# Minibinder substitutions at a HEPN domain surface

The site on this target, a MAE-28990/MAE-18760-like HEPN domain-containing protein from Betaproteobacteria, posed a problem of mixed chemistry. Its helices set leucines and alanines among charged and polar side chains, so a binder had to cover nonpolar surface without leaving charges cut off from both water and a partner.

Target sequence: MSQVQLTDDLLSQRSIEITAYLNFLKVAVERRAVLSAKDGELQLALTLELTHTLKANLVLLLYSAMEATLVQLLDEMHDAIGANCSSADALNAQLLRVVLRTVKKDAKSTVLSSASPLHTSLFRYWMDDWKSRTSGKDKRVDGISGSVDSLVFYEQLKKFGVVAQTPNDRPPAHLTDAALQKVKTNRNELAHGEKSFTDLGRDLSVPTLEVDSLAVFDTLRKIAAEVDGYLQSRRYLAQPPALAAPAVAAAA

Starting minibinder, 68 residues: MAASWSALSARERDRIIALIVIELWDPDDILSSLDGSSSDLIVPSLEELARKLEEHSPEIDRLTGEAS

Folding the sequences together gives this model.
């Protein structure tokens, strides 16, 4: 069973949504469709400027899928770790550093004044800090909004020990694609007002958008599979089980 | 004191972790220095680390569950 099922479901749903949008773009742009009223008496041609805007909007849909995937993966990682661990001294070295960096915020007095053992208090604080960042409002994580690309995925996965630091400190080839950087850059140009939707859409083609969309989802699925393998093997622990033994043994 | 993080006992690691929390030290600076991976980081000397562990010994004992 996938340990990142909510992420898998998210990717499936967003892939369906974007495929439907791409099929619409093929008709609207490449077939030069017109809109007509139900009875066929009113027909409106889609202006060239509107078709540019519609093409640019796919960039927003793709970026939204990228950012939502990262946030959901991080949330599922925290949930899986929290279900199988309760103490910071059980964590691998990469995660212990993450936990200690989290405490440097305004939490020192909470951890140091707790009646619980230090490693339990550190772990609890780390989990509570994550939950407070993702609770209720819009599930935004500081330092991620607007920046998500292959490098940010790699940096987050490296922090948990999902992937090792590579020789050049760049994402492994199987977990990266230039399309993620391109989508991020184009989205930021729209968000910062550097380009209008029409300006950006003028330079986009439907065939290229389709190739980029496929590359984005292929890469996101590979990243999710990497995280799933990490969670299945419990590599967040300092001493992971040798065979990834099922949790049934712990119930005894 | 041992010269590297991996050579420390579990007890010694716990006491250094407690000290990092007490002093609000950067864990990357401290752990990298103990592993010998870089001399470019701002880290205390091994002598200063030992002094700080002794200075905070009662609080570290409490945090690590060794207080009597």

All structures and binding effects here were computed, and experiments might show something different. Each mutant was made from, and compared with, the current lead, initially the starting design.

## Helix 1 and its surroundings

The I17L/P58D mutant was predicted to engage the target less strongly than the current lead did. Binder Ile17, in helix 1, had rested against target Leu96, Leu100 and His119, while binder Pro58, in helix 2, had no stable contact. Leucine's different branching may have fitted that patch poorly, but the mutant could not be placed reliably, and either substitution could have been responsible.

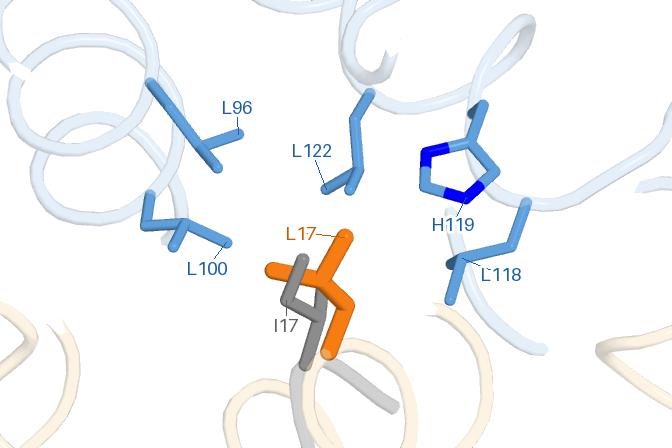
I17L with target Leu96, Leu100, Leu118, His119 and Leu122, showing the old side chain in gray, the new one in orange and target residues in blue. The close-ups each come from a single predicted structure, whose polar contacts are dashed; the text counts only contacts that most of the models share.

Once S32Y/R62I was introduced, the modelled interaction weakened sharply. Binder Ser32, in a loop, had grazed target Arg97, and binder Arg62, in helix 2, had hydrogen-bonded to the backbone of target Leu112. An isoleucine side chain cannot donate that bond, and tyrosine needs far more room than serine, but with no dependable pose the cause stayed open.

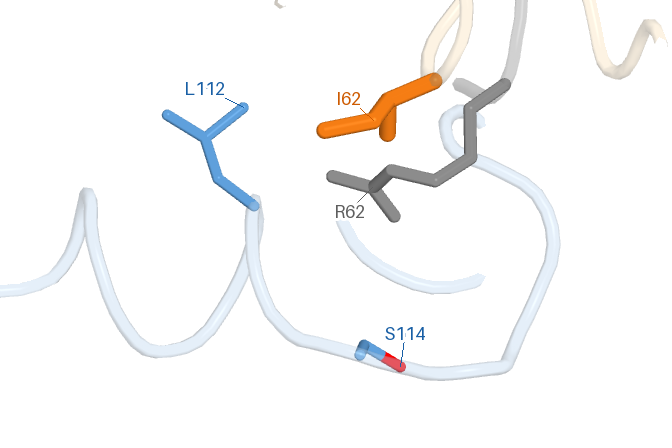
R62I, overlaid on the earlier design's pose, with target Leu112 and Ser114.

If tested, I22V/E23P was expected to come out far behind the current lead. In helix 1, the backbone of binder Ile22 had hydrogen-bonded to target Lys108, while binder Glu23 had no regular partner. No convincing complex emerged. Proline lacks an amide hydrogen and may have distorted the end of the helix.

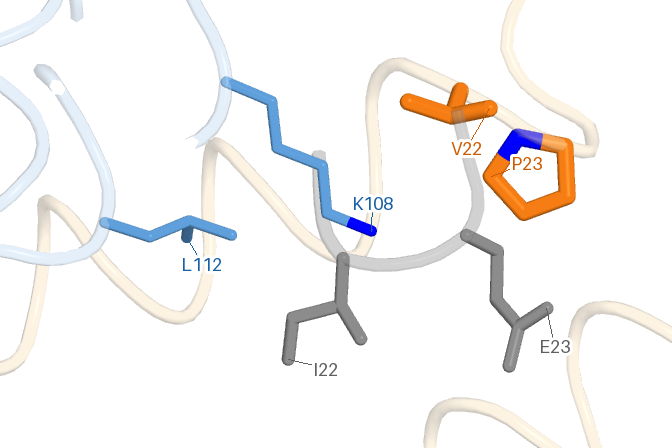
I22V/E23P, overlaid on the earlier design's pose, with target Lys108 and Leu112.

For D14R/S32V, the model gave greatly improved binding, and this mutant became the current lead. Binder Asp14, in helix 1, had hydrogen-bonded to target His119 but sat near the like charge of target Asp89. Arginine packed against both and formed a salt bridge with the aspartate, while binder Val32 made no lasting contact. Turning repulsion into attraction was the likeliest explanation, although D14R was not isolated. The pose also shifted, bringing binder Trp5 onto target Leu91, Asn92 and Ala93. Binder Ile17 left target His119, and binder Ile22 and Arg62 lost their hydrogen bonds to the target.

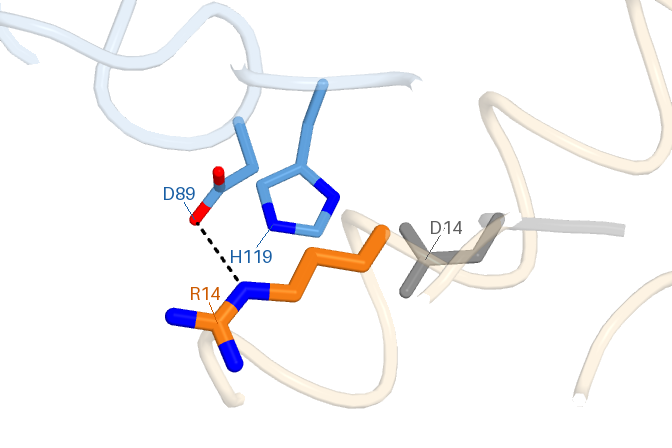
D14R with target Asp89 and His119.

## The strands and the loop after helix 1

With A3L/S39I, predicted affinity improved, and both substitutions were carried forward. Binder position 3, in strand 1, had no steady contact before or after. In strand 2, binder Ile39 reached target Ala93 and Gln94, which serine had not engaged, plausibly burying more nonpolar surface. Backbone hydrogen bonds also appeared from binder Leu31 to target Arg97 and from binder Gly36 to target Gln165.

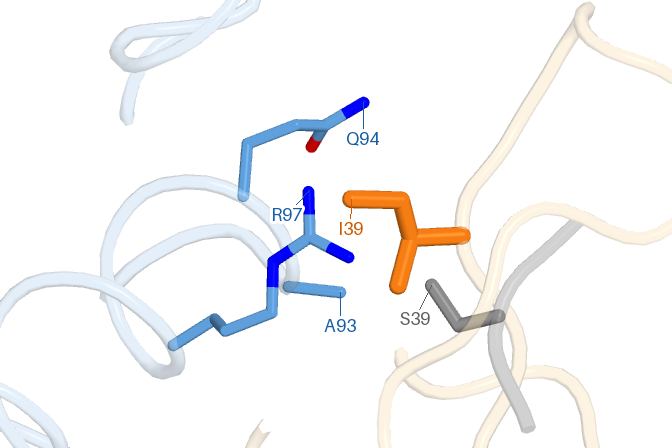
S39I with target Ala93, Gln94 and Arg97, the old binder overlaid on the new pose.

The L24G/L34G mutant was predicted to engage the target about as strongly as the current lead did, and was not kept. Neither of these binder loop leucines had held a stable contact in that lead, which may explain why they were dispensable. Binder Gly24 brushed target Lys108, and the backbone of binder Val21 gained a hydrogen bond to that lysine.

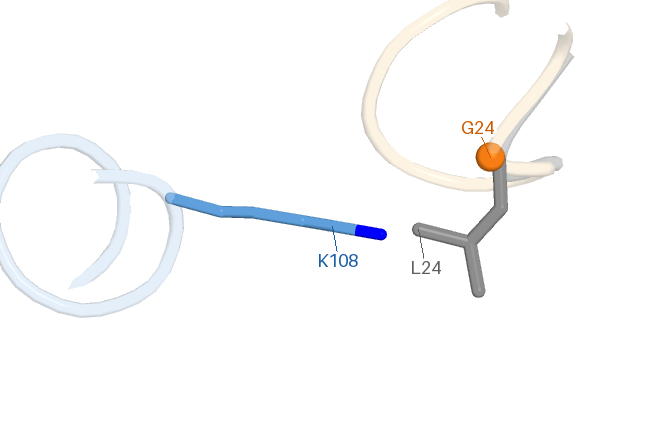
L24G with target Lys108.

## The contact face of helix 1

Once R13I/D26Q was introduced, the computed interaction weakened. Binder Arg13 had packed against target Asp89 and Ala238 and hydrogen-bonded to the aspartate's backbone; isoleucine kept only the packing on Asp89. In the binder loop, neutral Gln26 lost the salt bridge that Asp26 had made with target Lys104. Either polar loss could have mattered. Binder Leu31 also came away, while binder Trp25 settled on target Val103 and Lys108.

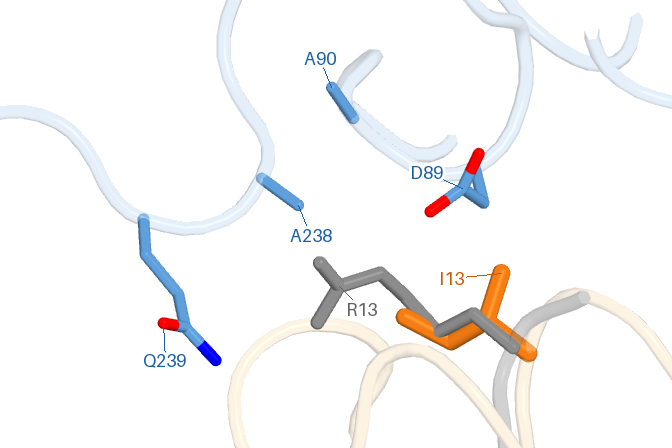
R13I with target Asp89, Ala90, Ala238 and Gln239.

A18I/V21M was expected to fall far behind the current lead if tested. Binder Ile18 packed against target Leu118, which alanine had only grazed. Binder Val21 had covered target Leu112 and Leu118, whereas methionine left Leu112 and reached target Leu100 and Lys104, with a backbone hydrogen bond to target Lys108. The extra bulk may have displaced other parts of the binder, since its Asp26 salt bridge, Gly36 hydrogen bond and Ile39 contact with target Gln94 all disappeared.

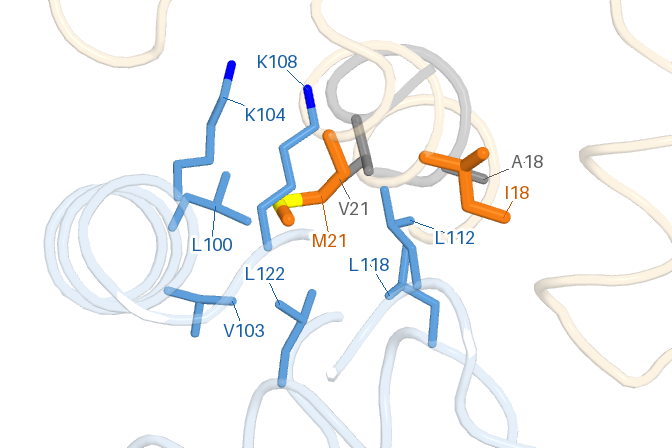
A18I/V21M with target residues including Leu100, Lys104, Lys108, Leu112 and Leu118.

Model output for R13E/T64V showed severely impaired binding. Glutamate put a negative charge where binder Arg13 had met target Asp89, so repulsion was a reasonable inference, though there was no trustworthy pose to confirm it. Binder Thr64, in helix 2, had only skimmed target Pro117 and His119, but the loss of its hydroxyl could also have contributed.

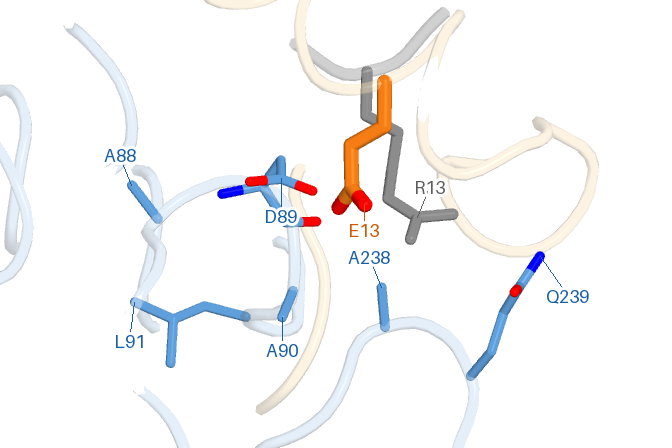
R13E, overlaid on the earlier design's pose, with target residues including Asp89, Ala238 and Gln239.

With S6W/I17Y, predicted affinity worsened greatly. The backbone of binder Ser6, in a loop, had hydrogen-bonded to target Gln239, and binder Ile17 had nestled against target Ala88, Asp89 and Leu96. As with the earlier leucine at position 17, the mutant's placement was uncertain. This suggested a preference for isoleucine's shape, although each replacement came with another substitution.

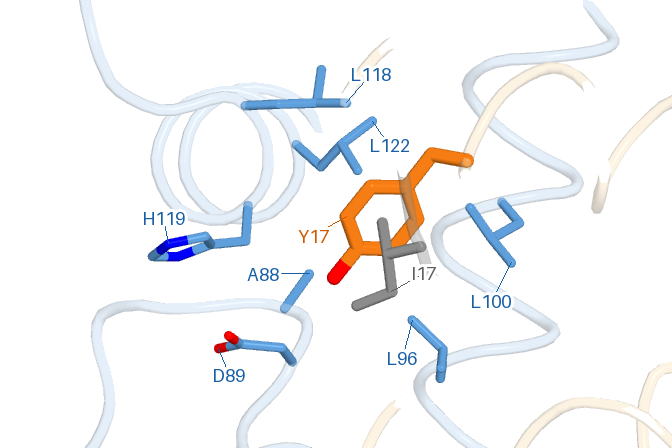
I17Y with target residues including Ala88, Asp89, Leu96 and Leu100.

## The long loop, strand 2 and neighbouring helix contacts

The A18F/L31D/G36M mutant was predicted to engage the target far less strongly than the current lead did. Binder Leu31 had lain against target Leu96 and Arg97, but aspartate found no steady partner. Binder Met36 traded glycine's backbone bond with target Gln165 for packing on target Arg97, and binder Phe18 pressed on target Leu118. The pose shifted, perhaps to accommodate the larger side chains. Binder Asp26 lost its salt bridge, and binder Pro27 left target Leu100 and Arg101.

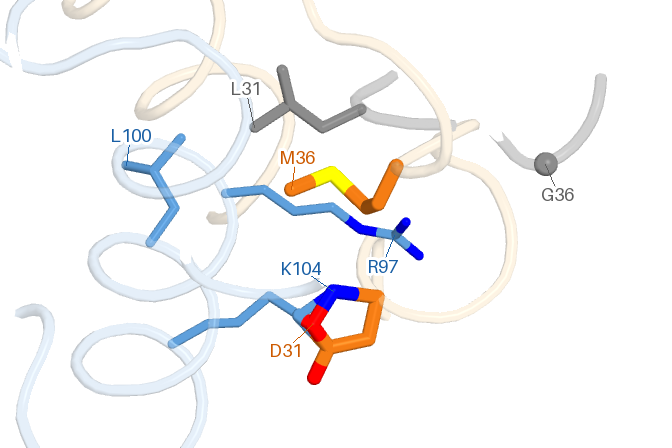
L31D/G36M with target Arg97, Leu100 and Lys104, the old binder overlaid on the new pose.

Once L34G/S38T/I42E was introduced, the modelled interaction strengthened, making this mutant the current lead. Direct contacts explained little: binder Gly34 lightly touched target Gln94, Gly161, Val163 and Ala164, binder Thr38 grazed target Ala93, and binder Glu42 had no stable partner. The loop may have settled more favorably, as binder Ile30 took over the backbone bond to target Arg97 from binder Leu31, which lost its packing too. Binder Trp5 also gained target Ala238, and binder Pro27 gained target Lys104.

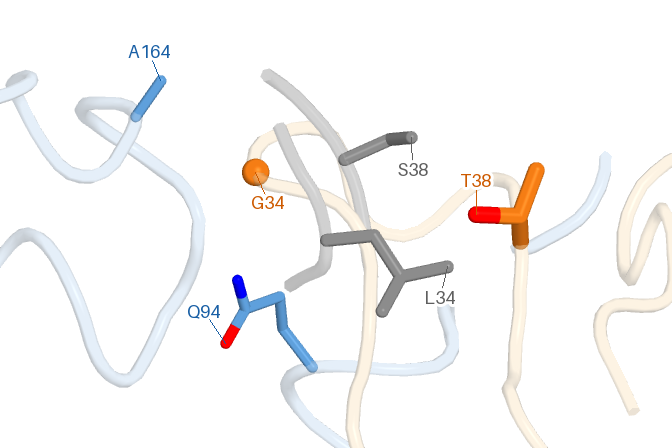
L34G/S38T with target Gln94 and Ala164, the old binder overlaid on the new pose.

If tested, R14L/D35T/I39V was expected to trail the current lead by a wide margin. Binder Leu14 still packed against target Asp89 and His119 but could not form arginine's salt bridge, again suggesting that charge mattered there. Binder Thr35 lost faint contacts with target Asn92 and Arg235, while binder Val39 kept target Ala93 and added Gln94. Binder Trp5, Arg13 and Ile17 each lost some packing.

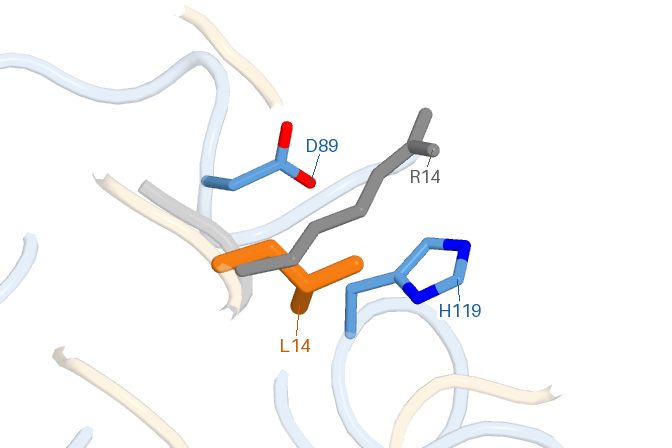
R14L with target Asp89 and His119.

For P27I/G36V/T38E, the model gave much poorer binding. Binder Pro27 had fitted against target Leu100, Arg101 and Lys104, whereas isoleucine offered only a backbone hydrogen bond to the lysine. Binder Val36 lost glycine's backbone bond with target Ala93, which binder position 38 still only grazed. Replacing rigid proline and flexible glycine probably reshaped the loop: binder Trp25 gained packing, but binder Asp26 lost its salt bridge and binder Val32 left target Ala93.

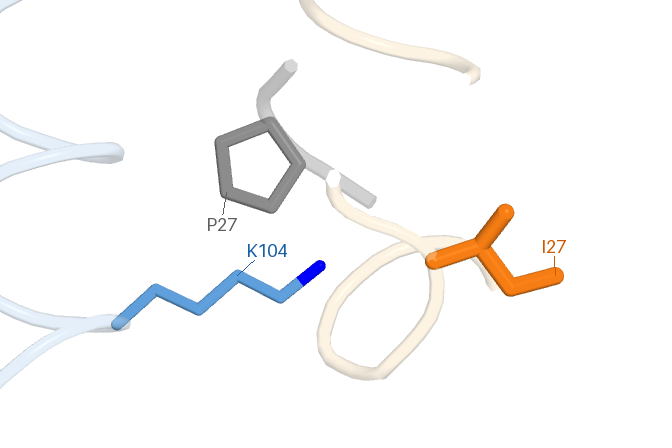
P27I with target Lys104, the old binder overlaid on the new pose.

With L8I/G36K, predicted affinity worsened. The backbone hydrogen bond from binder loop residue Leu8 to target Gln239 dwindled to a light touch. Binder Lys36 bonded through its backbone to target Arg97 instead of Ala93, and binder Ser33 lost its bond to target Gln94. Like methionine and valine before it, lysine may have disfavored a backbone shape open to glycine.

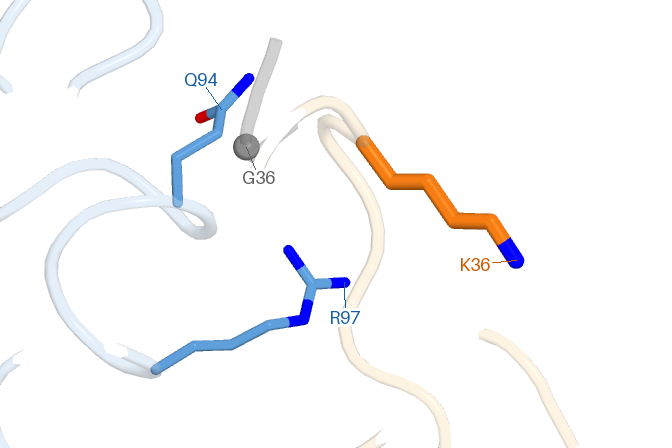
G36K with target Gln94 and Arg97, the old binder overlaid on the new pose.

The R13H/S33D/L63G mutant was predicted to engage the target much less strongly than the current lead did. Binder His13 retained the contacts with target Asp89 but not Ala238, and binder Asp33 lost serine's backbone bond to target Gln94. In helix 2, binder Leu63 had packed against target Leu112 and Leu118 and bonded to the latter's backbone; glycine scarcely reached Leu118. Uncovering that nonpolar patch was a plausible cost, but the pose shifted and the effects could not be separated.

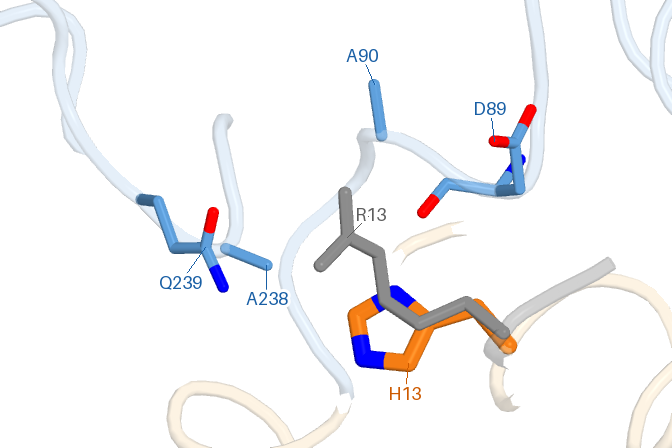
R13H with target Asp89, Ala90, Ala238 and Gln239.

Once V32S/G34A was introduced, the computed interaction persisted roughly unaltered, and the current lead stood. Binder Val32 had packed against target Ala93 and Gln94; serine kept the former contact and hydrogen-bonded to the glutamine. Binder Ala34 rested on target Ala164, while binder Ser33 lost its bond to target Gln94. These small exchanges may have cancelled out.

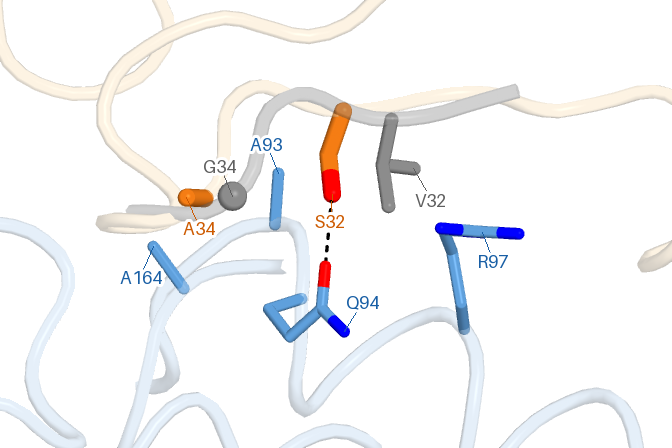
V32S/G34A with target Ala93, Gln94, Arg97 and Ala164.

## The whole interface

The best design overall carried A3L/D14R/S32V/L34G/S38T/S39I/I42E. It had a confidently modelled interface and was predicted to bind far better than the start.

Final sequence: MALSWSALSARERRRIIALIVIELWDPDDILVSGDGSTIDLEVPSLEELARKLEEHSPEIDRLTGEAS

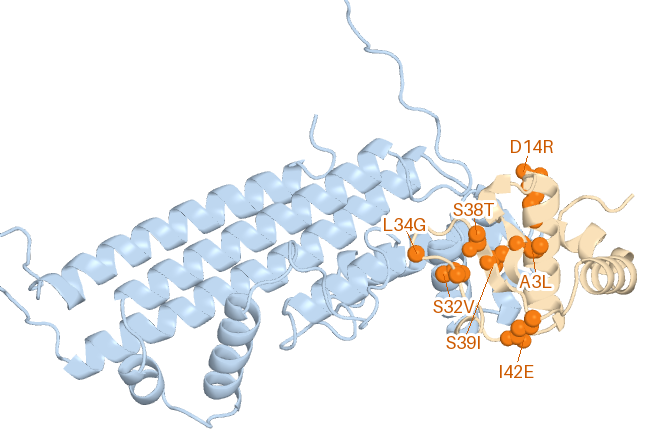
The final complex, with the target in pale blue, the binder in pale orange and side chains that differ from the start as orange spheres.

The predictions favored arginines at binder positions 13 and 14, beside target Asp89, and aspartates at binder positions 26 and 28, paired with target Lys104 and Arg101. Nonpolar contact came from binder Ile17 on target Ala88 and Leu96, binder Val21 and Leu63 on target Leu112 and Leu118, and binder Trp5 and Ile39 around target Ala93. In the binder's long loop, they favored proline at 27 and glycine at 36, while tolerating valine or serine at 32 and glycine or alanine at 34.

They disfavored acidic side chains near target Asp89, added bulk at binder positions 18, 21 and 36, replacement of binder Ile17, proline at the end of helix 1 and removal of the binder's Leu63 side chain. Because substitutions always came in groups, these single-position preferences remained inferences. New packing repeatedly failed to help predicted binding when it came with the loss of the salt bridge to target Lys104.